Researcher: The target is kinesin light chain from Bdelloidea, possibly a single domain of it.

Target sequence: MGDYSKALEFYEKAHKIREKALPSNHPDLAQSYNNIGAVYDNMGDYSKALEFYEKSLKIRGKALPPNHPDLAGSYNNIGTTYFGKGDYSKALSFLEKALSIWQKSLPPNHPNIKTVTNSIDYVKKKM

Starting minibinder: SAALEREIRETEELLEEAEELAEAFEEMAREYGESGEESTPAERFLGEIARTMLEEMRDLAEYLRERIAELKRQQ

A model of the two together, with the target as the first chain:
């Protein structure tokens, strides 16, 4: 817990610097939100993780084309967080969005496609 | 102008903060990056994040140095 608090402190400082230095729709701000969300997800604070992943997705959704692989990364992160919360219906919905985008934007043997396919299969077994 | 001088000073302050954070992430990456096969998943996660953030802060510092140079050319 103390190590996560230290990481969050540094990420918040880094985000504030980027916010002052970069335009509000800059992809590095979306990455900052994603990094903060990943820390909360690893801590098991799924509500906070979703809050920050949604902020990242909002920036990416405005800045990127609809089949951009970073959007799929955002959907995958949200999906795995809903799985951690036990909301398997929402987890499945978001993981399938990620798979759909990655199948259009990545080579068919890409590790992300294999990983998200395995995640979908696992979620379905839990349902 | 006074506005230009203020912007240069503010950008230099951001650069100093970015460099300090890069040093902090570098130290964090060394702390967790030297974990052996007995490191916990949490320690491996924190090490990976620290290395990512180190790279990102170094990139931001480079961007800020270039911006400072451009602003000073306008003086």
């Amino acid at each position: 817990m103390g190590d996560y608090s230290k990481a969050l402190e540094f990420y918040e400082k880094a985000h504030k610097i980027r916010e002052k230095a970069l335009p509000s729709n800059h992809p590095d701000l979306a990455q900052s939100y994603n990094n903060i969300g990943a820390v909360y997800d690893n801590m098991g604070d799924y509500s906070k993780a979703l809050e920050f992943y949604e902020k990242s997705l909002k920036i990416r959704g405005k800045a990127l084309p609809p089949n951009h692989p970073d959007l799929a990364g955002s959907y995958n992160n949200i999906g795995t967080t809903y799985f951690g919360k036990g909301d398997y219906s929402k987890a499945l919905s978001f993981l399938e969005k990620a798979l759909s985008i990655w199948q259009k934007s990545l080579p068919p043997n890409h590790p992300n496609i294999k990983t998200v396919t395995n995640s979908i299969d696992y979620v379905k077994k839990k349902m | 102008s006074a506005a230009l001088e203020r912007e240069i000073r503010e950008t230099e302050e951001l650069l100093e903060e970015a460099e300090e954070l890069a040093e902090a992430f570098e130290e964090m990456a060394r702390e967790y990056g030297e974990s052996g096969e007995e490191s916990t998943p949490a320690e491996r996660f924190l090490g990976e994040i620290a290395r990512t953030m180190l790279e990102e802060m170094r990139d931001l510092a480079e961007y800020l140095r270039e911006r400072i140079a451009e602003l000073k050319r306008q003086q």

Modeller: Every structure and outcome here is a computational prediction, not an assay result.

Researcher: The first candidate is F45→R, in the binder's second helix. What does the phenylalanine touch, and how does arginine fare?

Modeller: F45 rests against target Y4, A38, V39 and N42. The mutation is predicted to be damaging. Arginine only grazes Y4 and N42, although binder E56 gains a hydrogen bond to target N35. A flexible, charged side chain probably suits this largely nonpolar patch poorly.

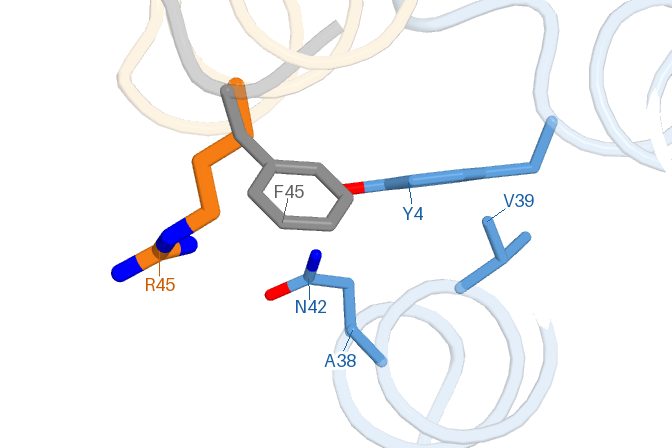
F45→R beside target Y4, A38, V39 and N42, with the old side chain gray, the new one orange and target residues blue. Each close-up shows one of several predicted models, with close polar atoms joined by dashes; the text goes by what most predictions agree on, which may be fewer bonds.

Researcher: What about F45→L, at the same patch?

Modeller: Predicted binding is weaker. Leucine keeps only target N42, which suggests that the ring's size and shape matter as well as its hydrophobicity. The starting sequence remains the working design.

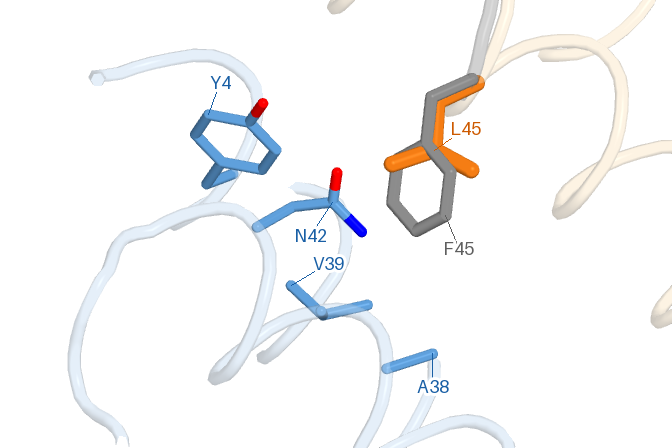
F45→L with target Y4, A38, V39 and N42.

Researcher: Binder E31, in the first helix, just brushes target K6. What does E31→R do?

Modeller: It is predicted to be tolerated. Arginine finds no lasting contact, so this position probably contributes little. We keep E31.

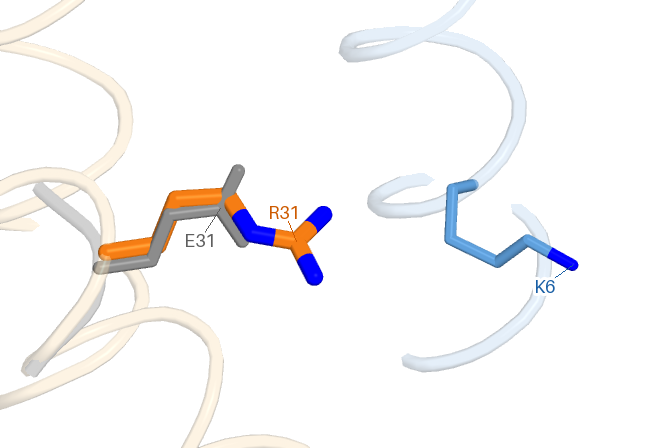
E31→R near target K6.

Researcher: And E17→D, where the binder's glutamate lies against target I17?

Modeller: Predicted binding hardly changes. The shorter aspartate still reaches I17, so the extra length seems unnecessary. The mutation is not adopted.

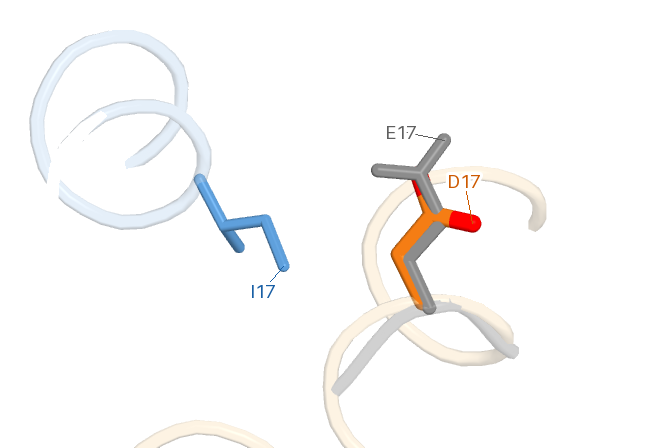
E17→D beside target I17.

Researcher: Binder L64 has only a glancing contact with target A21. How does L64→K fare?

Modeller: It is predicted to be damaging, so leucine stays. Lysine grazes A21 just as leucine does, and binder E17 even gains a salt bridge to target K20. The contacts don't explain the loss.

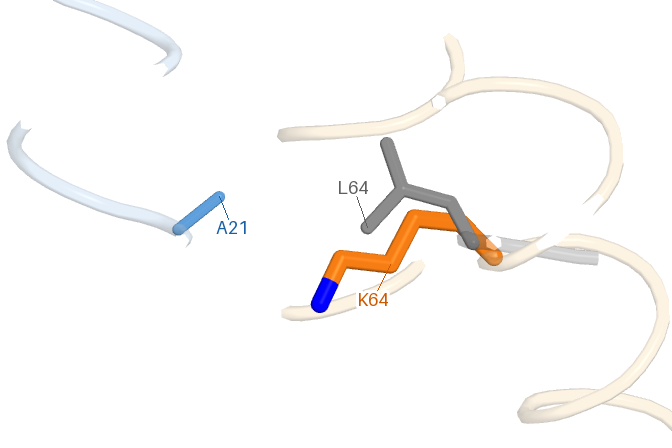
L64→K near target A21.

Researcher: Next come E17→Q, A42→R and M53→E together. What do the old residues touch?

Modeller: Binder E17 meets target I17, A42 skims target Y4 and N42, and M53 leans on target Y11. The combination is predicted to be advantageous and becomes the working design. Q17 retains I17, while R42 lies against Y4 and forms a salt bridge with target D3. E53 keeps Y11, adding a salt bridge to target R18 and a hydrogen bond to target N35. Complementary charges plausibly help, but this candidate cannot apportion the credit.

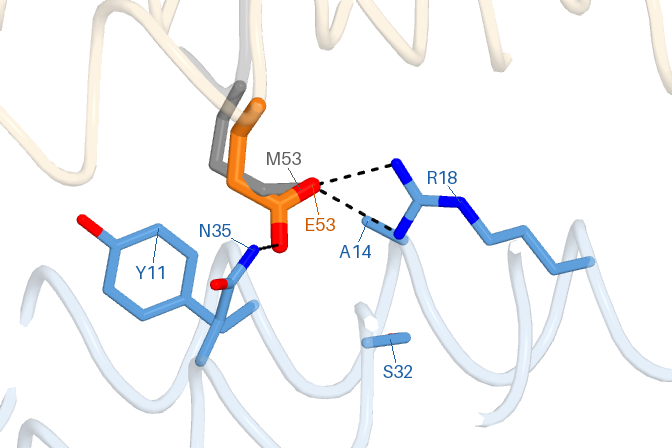
M53→E among target Y11, A14, R18, S32 and N35.

Researcher: Binder I49 also rests on target Y11. What happens with I49→M?

Modeller: Predicted binding is stronger, and M49 is carried forward. It contacts target N35 as well as Y11, and both it and binder A50 make backbone hydrogen bonds with Y11. The longer, unbranched side chain may let the helix settle more snugly around the tyrosine.

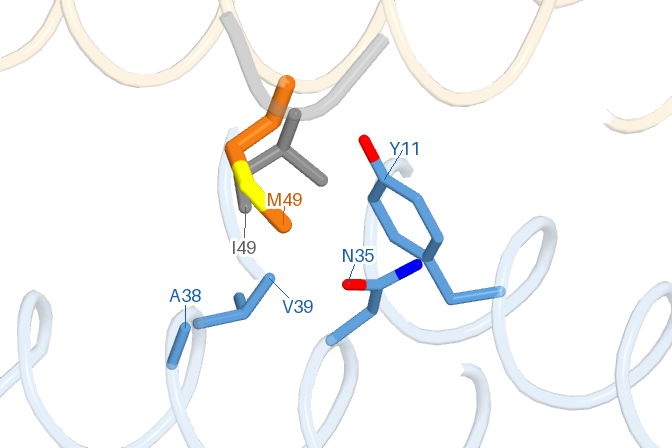
I49→M with target Y11, N35, A38 and V39.

Researcher: What about G33→L, where the binder's glycine has no consistent target contact?

Modeller: The prediction is essentially unchanged. Leucine makes no lasting contact either, presumably because it sits away from the interface. G33 stays.

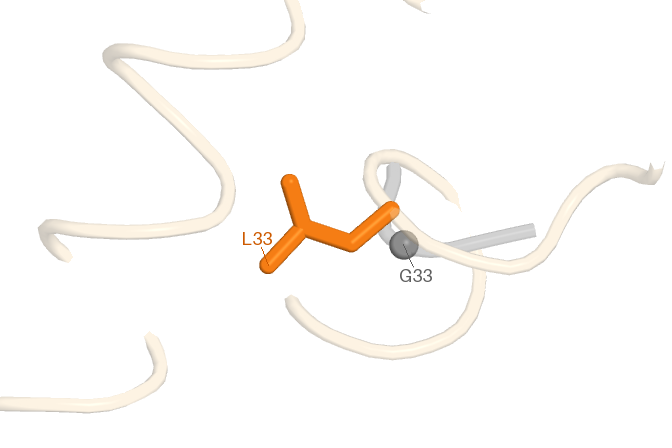
G33→L, with no target residue near enough to draw.

Researcher: R42→A reverses an earlier mutation, at the arginine that touches target Y4 and pairs with D3. What is the result?

Modeller: It is predicted to be tolerated. Alanine keeps Y4 but loses the salt bridge, which therefore looks dispensable and is unlikely to explain the earlier gain. The working design retains R42.

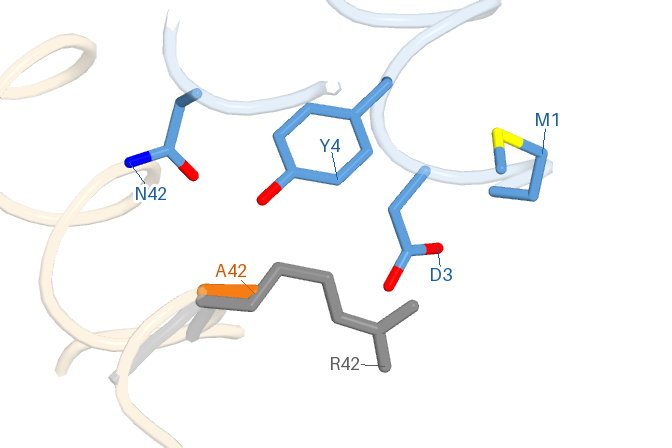
R42→A near target M1, D3, Y4 and N42.

Researcher: How does F45→L fare in the current working design, where the ring still covers target Y4, A38, V39 and N42?

Modeller: Predicted binding is much weaker. Leucine scarcely reaches N42. Binder R42 also loses its salt bridge to target D3, and binder E56 its hydrogen bond to target N35. The ring may steady neighbouring contacts as well as filling its own patch, so it stays.

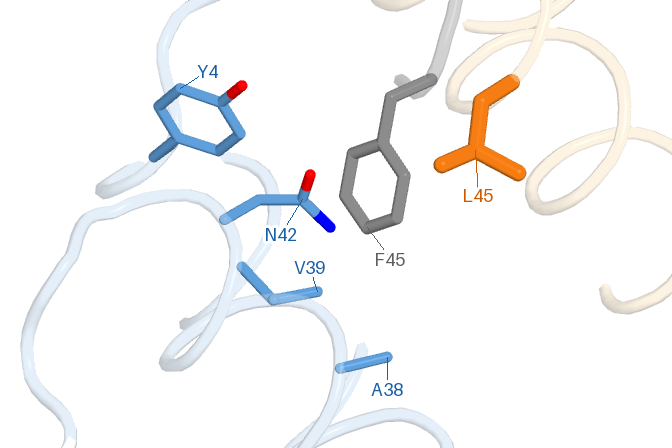
F45→L beside target Y4, A38, V39 and N42.

Researcher: What about Y32→F, Y63→G and L64→H together?

Modeller: Binder Y32 hydrogen-bonds to target D3, Y63 rests on target L22, and L64 brushes target A21. The set is predicted to be severely damaging and is dropped. F32 lacks the hydroxyl for that bond, G63 and H64 make no stable contact, and binder L14 loses target I17 and K20. Glycine may also loosen the helix, but no single mutation can be blamed.

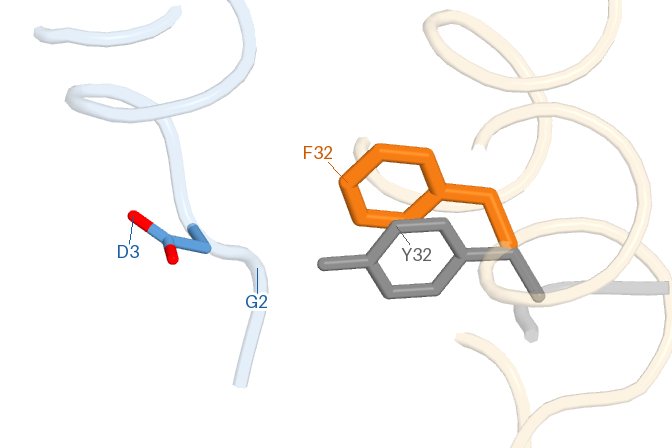
Y32→F near target G2 and D3.

Researcher: Binder Q17 lies against target I17. What does Q17→D do?

Modeller: Predicted binding stays about level, and we keep Q17. Aspartate preserves the contact, so this position seems indifferent among the polar residues tried. With the arginine reversal also tolerated, E53 is the likeliest source of the gain when those residues arrived together.

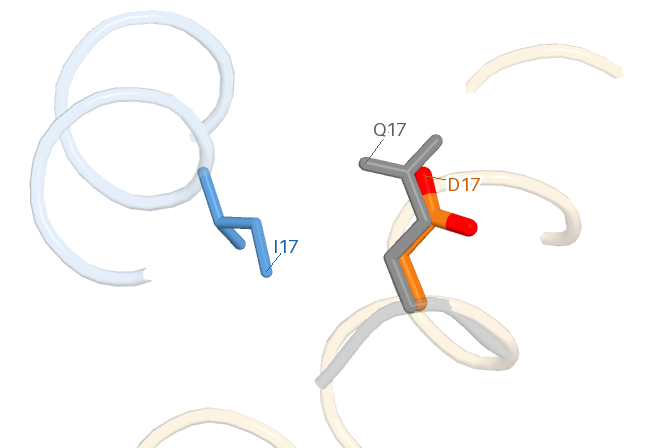
Q17→D beside target I17.

Researcher: The next candidate combines L14→A, L21→Y and L46→D. Where do those leucines sit?

Modeller: Binder L14 contacts target I17, K20 and A21; L21 nestles among target F10, K13, A14 and I17; and L46 touches target D3 and Y4. Predicted binding is far weaker, and the leucines stay. No reliable bound arrangement emerges, so the new contacts are unknown. Lost packing from alanine, crowding from tyrosine and repulsion between aspartate and D3 could each contribute.

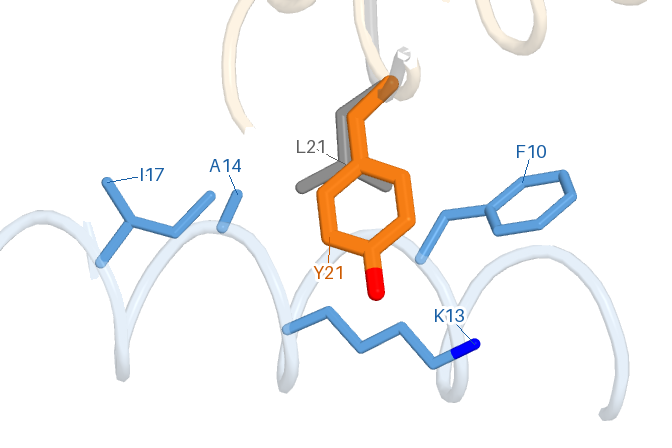
L21→Y laid onto the earlier design's pose, with target F10, K13, A14 and I17.

Researcher: And A24→L, where the binder's alanine touches target F10?

Modeller: That is predicted to be tolerated. Leucine also meets F10, and binder M28 picks up target K6. There appears to be room for more bulk but little reward, so A24 stays.

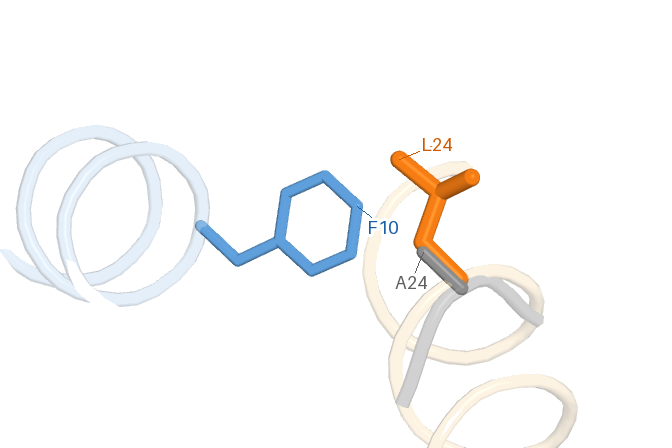
A24→L beside target F10.

Researcher: Binder L60 now sits only loosely against target I17, R18, A21 and L22. How does L60→F fare?

Modeller: It is predicted to be advantageous and joins the working design. Phenylalanine packs against all those residues, and binder M57 gains target I17. The larger ring probably fills space that leucine leaves open. That seems to outweigh a cost at binder E56, which loses its bonds to target R18 and N35 and ends up near the like-charged target D28.

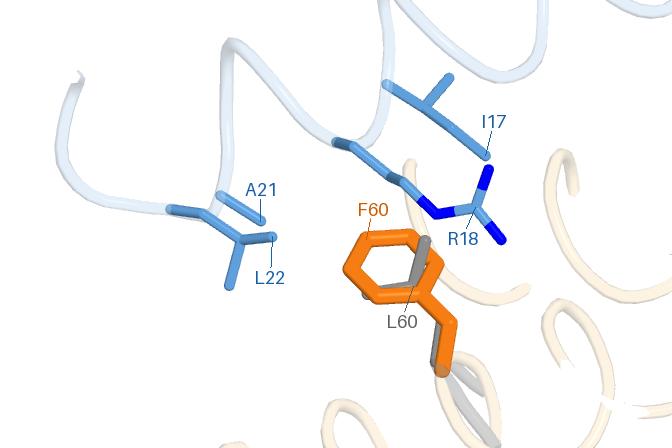
L60→F among target I17, R18, A21 and L22.

Researcher: What about E53→P? That glutamate touches target Y11 and bonds with R18 and N35.

Modeller: Predicted binding is much weaker, so E53 stays. Proline keeps only Y11, and binder A50 loses its backbone hydrogen bond to that tyrosine. Binder E56 takes over the bonds to R18 and N35, apparently without compensating. Proline may well distort the helix, so the loss need not reflect the missing charge alone.

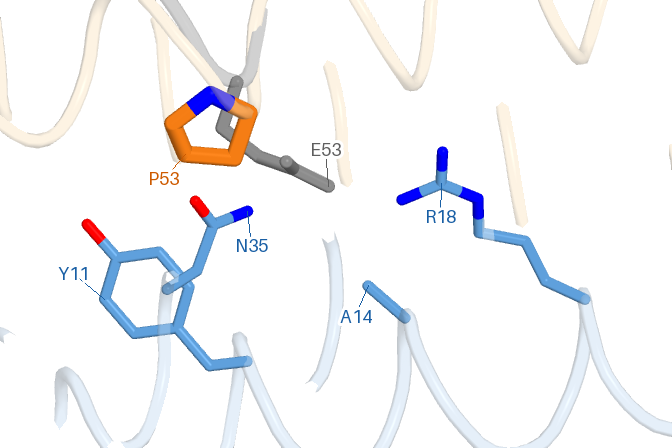
E53→P with target Y11, A14, R18 and N35.

Researcher: Binder Y63 rests on target L22, in a loop. What happens with Y63→A?

Modeller: Little changes in predicted binding. Alanine makes no lasting contact, and binder F60 also loses L22, while binder E31 gains a salt bridge to target K6. The loop contact appears optional, though the working design keeps Y63.

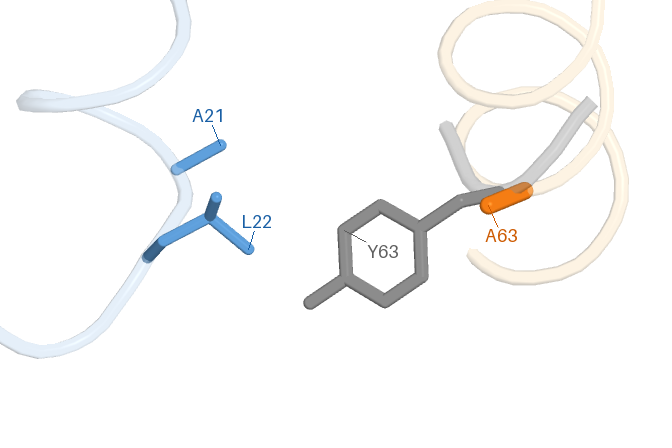
Y63→A near target A21 and L22.

Researcher: And A18→T, L21→R and E56→D together?

Modeller: Binder A18 grazes target I17, L21 sits among target F10, K13, A14 and I17, and E56 is near target D28. The combination is predicted to be severely damaging and is not kept. T18 still grazes I17, and D56 only skims target R18. R21 loses F10 and A14 and brings positive charge close to K13. That makes arginine a plausible culprit, although its effect is not isolated.

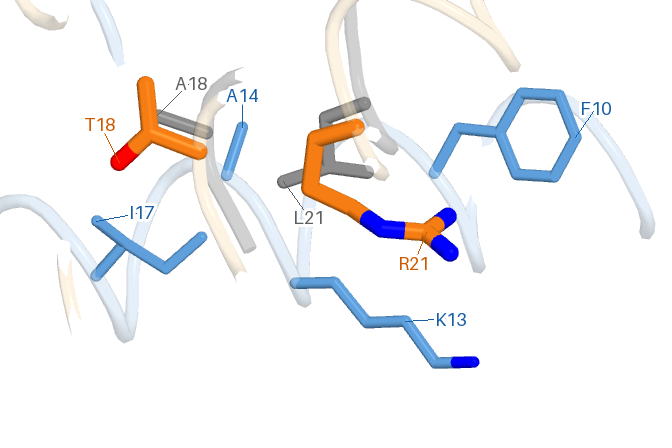
L21→R and A18→T beside target F10, K13, A14 and I17.

Researcher: Which design comes out best overall?

Modeller: The one carrying E17→Q, A42→R, I49→M, M53→E and L60→F. Its predicted binding is far stronger than the starting design's, and its interface is modelled with confidence.

Final sequence: SAALEREIRETEELLEQAEELAEAFEEMAREYGESGEESTPRERFLGEMARTELEEMRDFAEYLRERIAELKRQQ

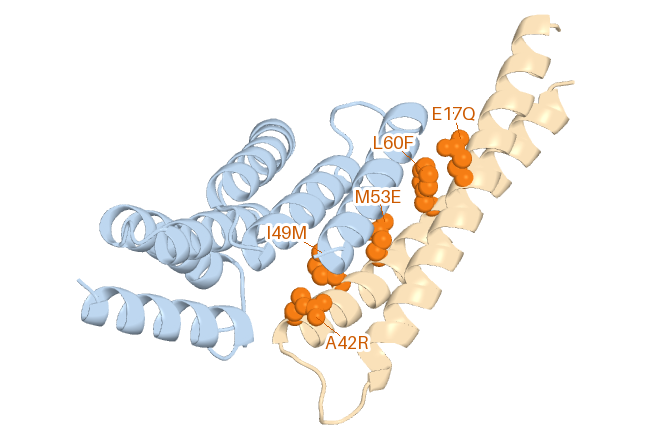
The final complex, with the target pale blue, the binder pale orange and side chains that differ from the start as orange spheres.

Researcher: So what does this target want from a binder?

Modeller: The predictions favor aromatic rings at binder position 45, against target A38, V39 and N42, and at position 60, against target I17, R18, A21 and L22. Between them, they favor methionine at 49 beside target Y11, and probably glutamate at 53 to pair with target R18 and N35.

The binder's leucines at 14, 21 and 46 and tyrosine at 32 are worth preserving, though they were changed only in combinations. Binder positions 17, 24, 31, 33, 42 and 63 accept the single substitutions tried. The predictions argue against leucine or arginine at 45, proline at 53, lysine at 64 and, more tentatively, positive charge at 21 beside target K13.